# Nanobody design against a YopX domain protein

The target was a YopX protein domain-containing protein from Paenibacillaceae, possibly a single domain of it.

Target sequence: MRKIILKAVDEFDKKLYSVSAIDFKKNKISVQFKGNLENVYEFEDICIIQSTEMIDNNGNEVYESDLLSDGVKTFCINYNKSKGLYCGTEVNSVEEESLEVLLRRRFIVVGNFYTEKAR

Starting nanobody, numbered sequentially along the chain: EVQLQASGGGLVQAGGSLRLSCAASGRTSSIYAMAWFRQAPGKEREFVTAIKWSSGRTSYTDSVKGRFTISRDNAKNTVYLEMNSLKPEDTAVYYCATSLPRDPFNPSYESFYDYWGQGTQVTVSS

Folding the sequences together gives this model.
Amino acid sequence: MRKIILKAVDEFDKKLYSVSAIDFKKNKISVQFKGNLENVYEFEDICIIQSTEMIDNNGNEVYESDLLSDGVKTFCINYNKSKGLYCGTEVNSVEEESLEVLLRRRFIVVGNFYTEKAR
Amino acid sequence: EVQLQASGGGLVQAGGSLRLSCAASGRTSSIYAMAWFRQAPGKEREFVTAIKWSSGRTSYTDSVKGRFTISRDNAKNTVYLEMNSLKPEDTAVYYCATSLPRDPFNPSYESFYDYWGQGTQVTVSS
């Protein structure tokens, strides 16, 4: 059975939210804000990120745009449509590797592209 | 294709205030975000604040939160930076920048900005 596992991020506040509803008729996304409070976003104002349904060696679920590292290299996770699988692209490089290989090499989640802050 | 003109810098005593402005001209219909960065002598250029052009959502680096306010006037294609409670460590050349639409986008990173102004000097004396 396929599961729909989504988070959402506002690029400007740099927080990840749980998605509670998507209204395709009105193009609105509702997120869990604080406890039971919800906030509603226009589609253009928030980014949906999907779970890859894969888990790193620390038990962290891997999401789109997560940063995975082995302490030396860092890869950003994206779906590669031409290969039909999740891949990582090395930060500041053109090197690409499948998520499965990165996880076999014990890369772990260290952050997410959208929530990274400048120093 | 987009030109940016920053102004409003100057010399001010610690605790004082300044207002910077940055006017965009050219093909401005595609602006996604505008930002302020700064570069102090001997340091790398760093993010200060950004505003999403369509919605007005803002982001600030921690050291300026509560003291600096970014705002926009879409009709004039202009962004403003109100700087209050200025400190000597705020001394820098302040650069405005604009981004075209990108996916993905992180407003804190200078590599996501396509056009840059020439900068305006802000000097805060103790």

All structures and binding outcomes here were computed predictions, not measurements.

## 1. S54K

The predicted effect of S54K, in the binder's CDR2, was neutral, and the starting design was kept. Serine had only grazed target D45, and lysine only grazed target E44. A positive side chain can pair with such acids, but no salt bridge formed here.

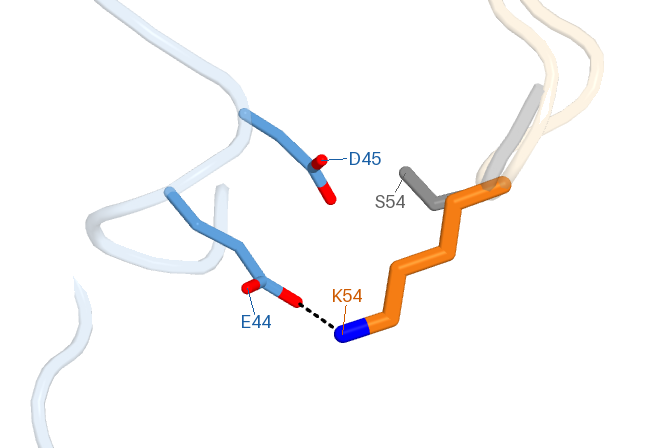
S54K beside target E44 and D45, with the old side chain gray, the new one orange and target residues blue. Dashes in these pictures mark polar contacts in a single prediction; only those that persist from model to model count as bonds in the text.

## 2. F105Y + S108Y

F105Y + S108Y, both in CDR3, had a negative predicted effect and was dropped. Binder F105 had rested against target E11 and F12, while S108 hydrogen-bonded to target K14 and touched A118. The variant could not be placed reliably, so its contacts were unknown. Either the added hydroxyl at 105 or the bulky ring at 108 may have fitted poorly.

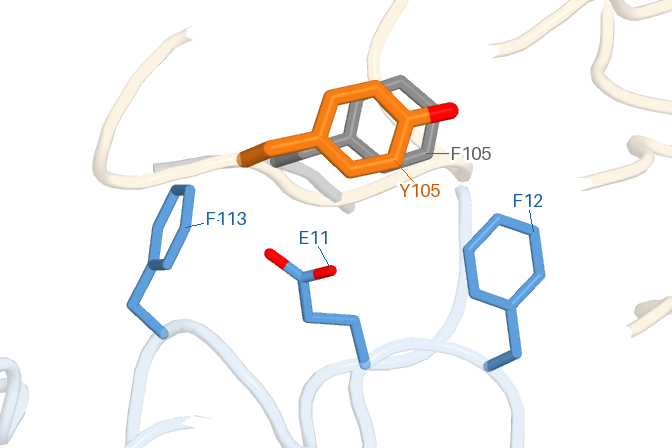
F105Y with target E11, F12 and F113.

## 3. A50L + K52N

For A50L + K52N in CDR2, the predicted effect was strongly negative, and no dependable binding mode emerged. Both original residues had touched target F12. Binder K52 had also made a hydrogen bond to the target's E44 backbone and a salt bridge with D45. Asparagine is shorter and uncharged, and leucine might have crowded F12, but their contributions could not be separated.

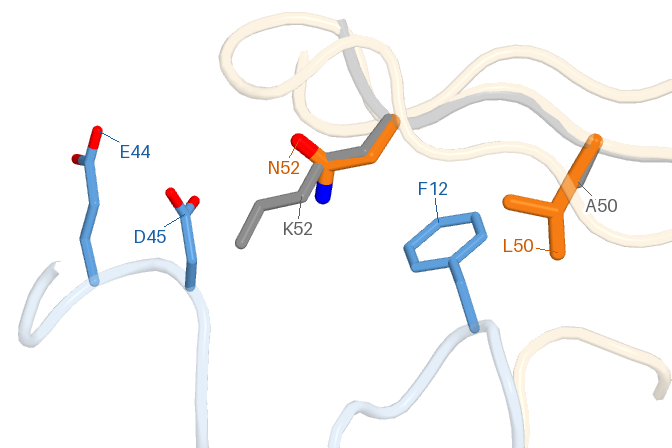
K52N and A50L laid onto the earlier design's pose, with target F12, E44 and D45.

## 4. A50V + Y109L

Combining A50V with Y109L in CDR3 produced a large negative predicted effect. Binder A50 had sat against target F12 and Y109 against target E116, but the variant's position was too uncertain to assign new contacts. As in the previous variant, residue 50 grew, which hinted at limited room beside F12. Losing the aromatic ring at 109 could also have been responsible.

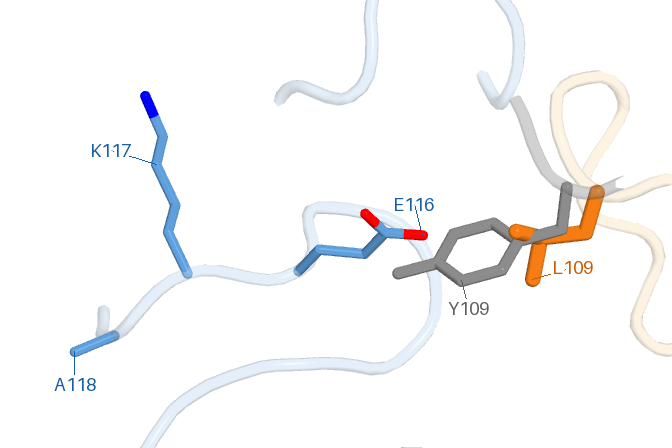
Y109L with target E116, K117 and A118.

## 5. F105L

The predicted effect of F105L alone was strongly negative. Phenylalanine had lain against target E11 and F12, and with leucine the complex could no longer be modelled with confidence. Leucine is also hydrophobic, so the size and flat shape of the ring probably mattered. The tyrosine tried earlier kept a ring but added a hydroxyl and came with another mutation.

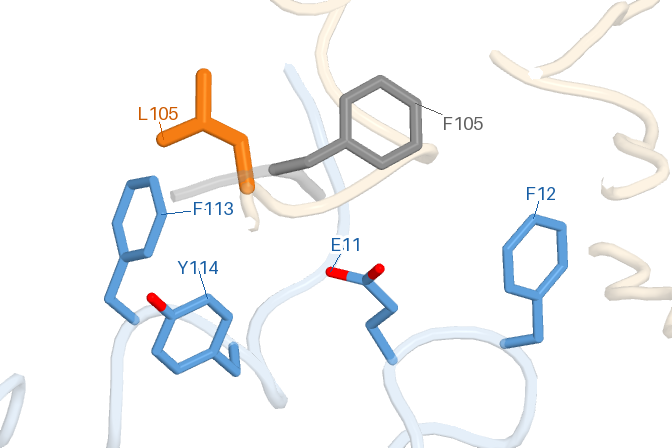
F105L with target E11, F12, F113 and Y114.

## 6. Y32H + S108G

Y32H in CDR1, together with S108G, came out negative in the prediction and gave no trustworthy pose. Binder Y32 had hydrogen-bonded to target E11, and S108 to target K14. The shorter histidine may not have reached E11, and glycine has no side chain to offer K14. Either loss could have hurt.

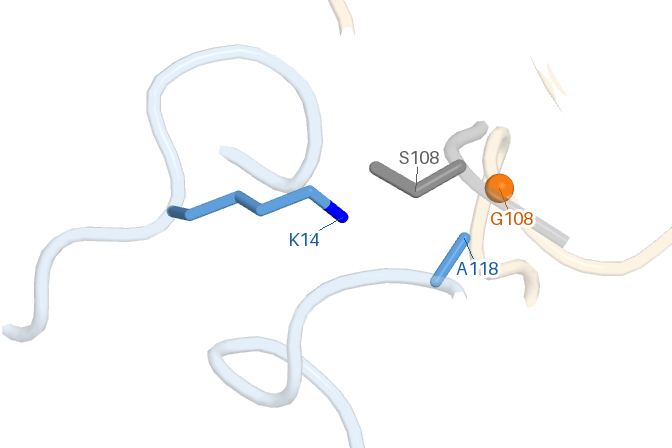
S108G with target K14 and A118.

## 7. Y109T

Y109T had a negative predicted effect, leaving the starting design as the best so far. Tyrosine had leaned on target E116, whereas the threonine variant had no reliable placement. Threonine retains a hydroxyl but is much smaller, which suggested that the ring was the useful part of tyrosine.

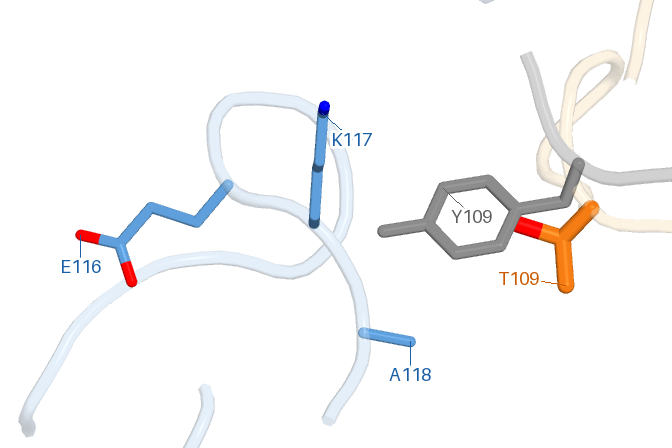
Y109T with target E116, K117 and A118.

## 8. Y109F

With Y109F the predicted effect was positive, and this variant became the best design so far. Phenylalanine kept the contact with target E116 and extended it to K117 and A118, although binder S108 lost its own contact with A118. Removing the hydroxyl may have let the ring settle along the nonpolar parts of this target loop. The leucine and threonine results were consistent with a preference for an aromatic ring.

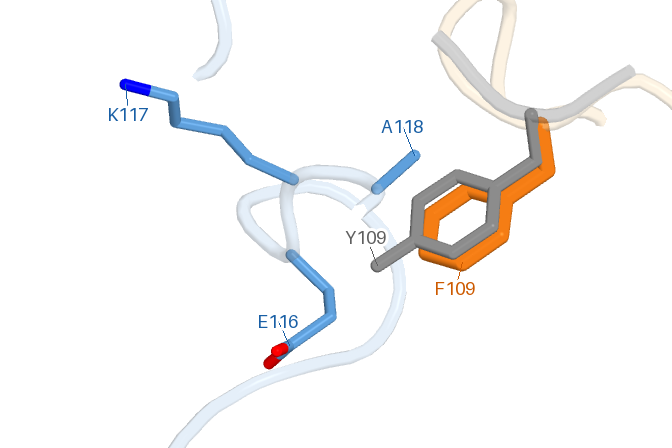
Y109F with target E116, K117 and A118.

## 9. S108D + E110P

The CDR3 pair S108D + E110P had a positive predicted effect and was carried forward with Y109F. Where serine had hydrogen-bonded to target K14, aspartate formed a salt bridge. It also touched target K117 and A118 and hydrogen-bonded to the A118 backbone.

Binder position 110 made no consistent target contact before or after. An acid suits the nearby lysines, but proline may also have helped by stiffening the loop, and neither mutation was tested alone.

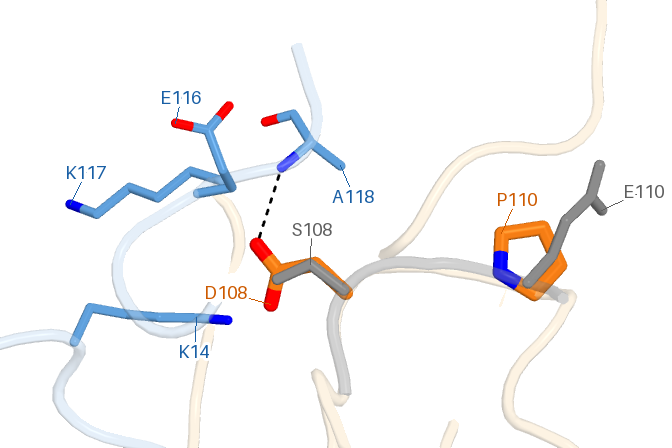
S108D and E110P with target K14, E116, K117 and A118.

## 10. I51V

I51V in CDR2 was neutral in its predicted effect and was not retained. Isoleucine and valine each made only marginal contact with target F12, so trimming one carbon changed little at the interface.

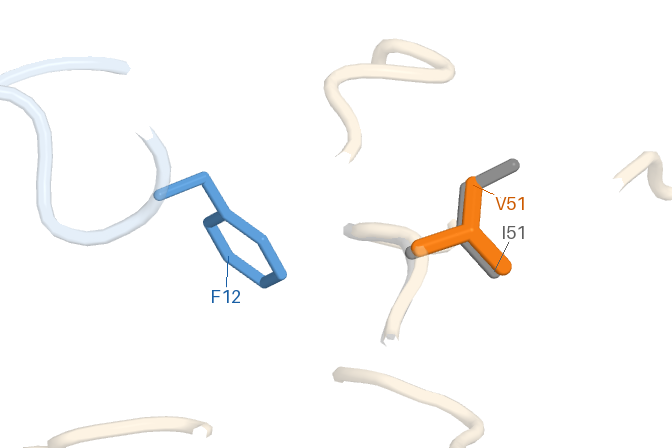
I51V with target F12.

## 11. S54F + P104G

The predicted effect was negative for S54F + P104G. Binder P104, in CDR3, had nestled against target F113 and Y114, while glycine only brushed these residues and E11. Phenylalanine at 54 made no lasting contact in place of serine's faint one with target D45.

Binder R57 gained a contact and salt bridge with D45, evidently not enough to compensate. Losing proline's nonpolar surface and rigidity was a plausible cause, though S54F could have contributed.

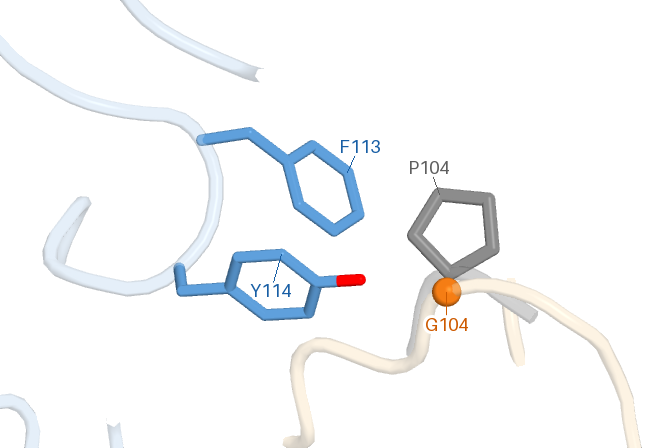
P104G with target F113 and Y114.

## 12. P104L + F109K

P104L + F109K yielded a negative predicted effect and was discarded. Leucine still contacted target F113 and Y114, but lysine at 109 only skimmed target A118, giving up the ring's contact along E116 to A118. Binder N106 also lost its hydrogen bonds to the target backbone at F113 and E116.

Binder K65 no longer lay near the like-charged target K117, but this did not rescue the variant. Loss of the ring, a loop distorted without its proline, or both could have explained the result.

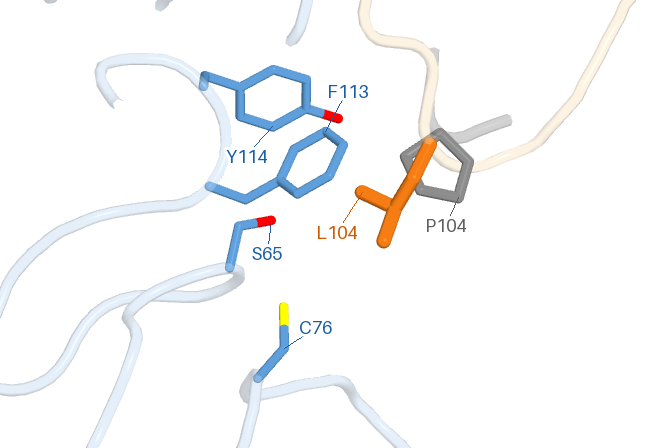
P104L with target S65, C76, F113 and Y114.

## 13. T58P + F112Q

For T58P in CDR2 plus F112Q in CDR3, the predicted effect was positive, and both joined the best design so far. The mutated positions did much the same as before: 58 grazed target F12, and 112 lay against target F113.

Elsewhere, binder Y32 gained packing against target E11, binder D103 formed a hydrogen bond to target Y114, and binder K65 was no longer close to target K117. In exchange, binder K52 lost its salt bridge with target D45, and binder P107 lost contact with E11. A small shift in fit may have been responsible, but the contacts did not single out either mutation.

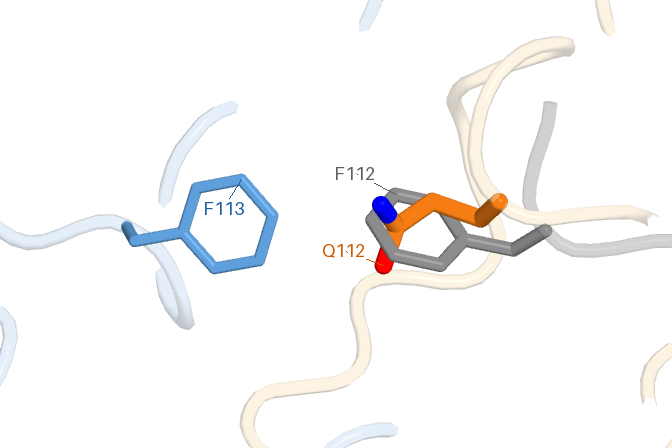
F112Q with target F113.

## 14. I51V + P104E

I51V + P104E had a strongly negative predicted effect, and the model found no convincing arrangement for the complex. Binder I51 had been at the fringe of target F12, and P104 against target F113 and Y114. Because I51V had been neutral in an earlier design, P104E was the likelier cause. Glutamate would put a charge against aromatic rings and remove proline's backbone constraint.

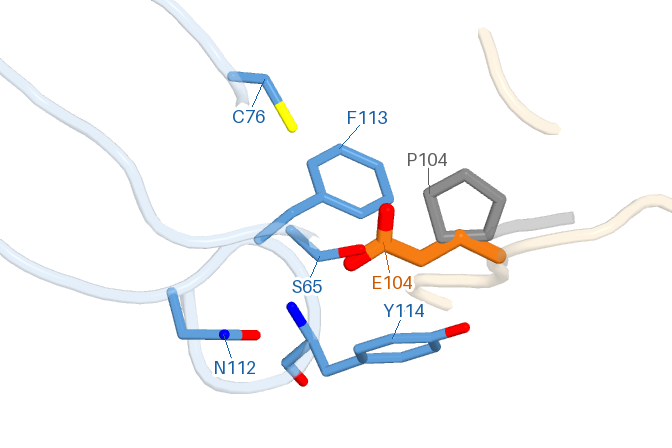
P104E laid onto the earlier design's pose, with target S65, C76, N112, F113 and Y114.

## 15. N106Y + D108R

The predicted effect of N106Y + D108R was strongly negative, with the binding mode left unresolved. Binder N106 had touched target F113 and hydrogen-bonded to K14 and the backbone of F113 and E116. Binder D108 had paired with target K14 and bonded to the A118 backbone. Tyrosine probably could not reproduce the compact amide's bonds, and arginine would bring a positive charge toward K14. Either could have disrupted the site.

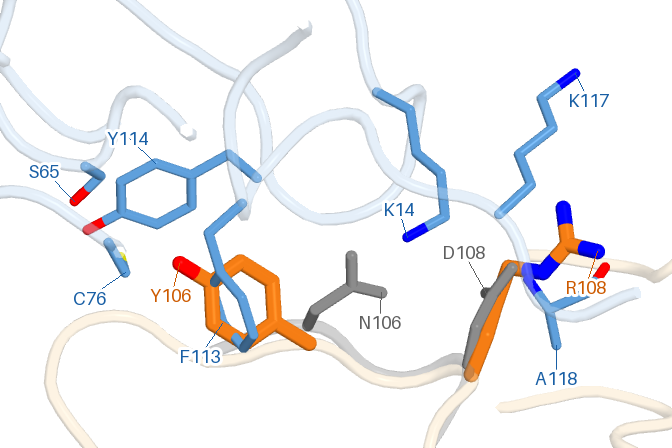
N106Y and D108R laid onto the earlier design's pose, with target K14, S65, C76, F113, Y114, K117 and A118.

## What the predictions favored

The best design overall came from variant 13 and carried T58P + S108D + Y109F + E110P + F112Q. Its interface was modelled with confidence, and its predicted binding was far better than that of the starting nanobody.

Final sequence: EVQLQASGGGLVQAGGSLRLSCAASGRTSSIYAMAWFRQAPGKEREFVTAIKWSSGRPSYTDSVKGRFTISRDNAKNTVYLEMNSLKPEDTAVYYCATSLPRDPFNPDFPSQYDYWGQGTQVTVSS

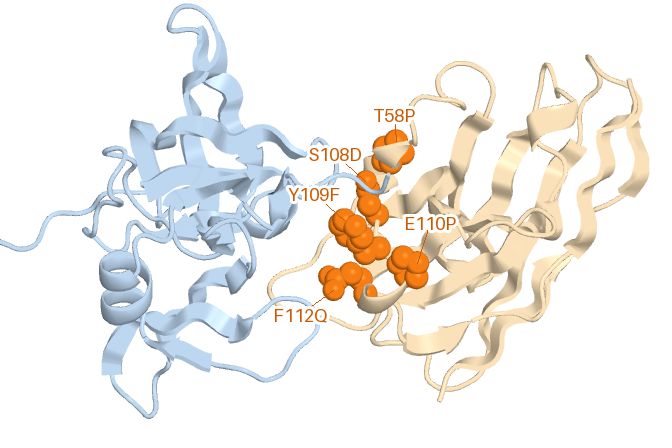
The final complex, with the target pale blue, the binder pale orange and side chains that differ from the start as orange spheres.

The predictions favored a binder that surrounded target F12, here with K52, R57, S59, F105 and P107. Phenylalanine at 105 had the most direct support, since leucine alone was very damaging. Binder Y32 and R57 supplied polar partners for target E11 and D10, although R57 was never varied.

Along the target's F113 to A118 stretch and neighboring K14, the favored CDR3 had proline at 104, a compact hydrogen-bonding amide at 106, an acid at 108 and a nonpolar aromatic ring at 109. The evidence for 104, 106 and 108 came only from paired mutations. Position 112 did not need a ring, and 51 and 54 tolerated valine and lysine, respectively.

The predictions argued against giving up the rings at 105 and 109. With less certainty, they also disfavored enlarging A50, replacing Y32, K52, P104 or N106, and placing a bulky or positive side chain at 108, opposite target K14.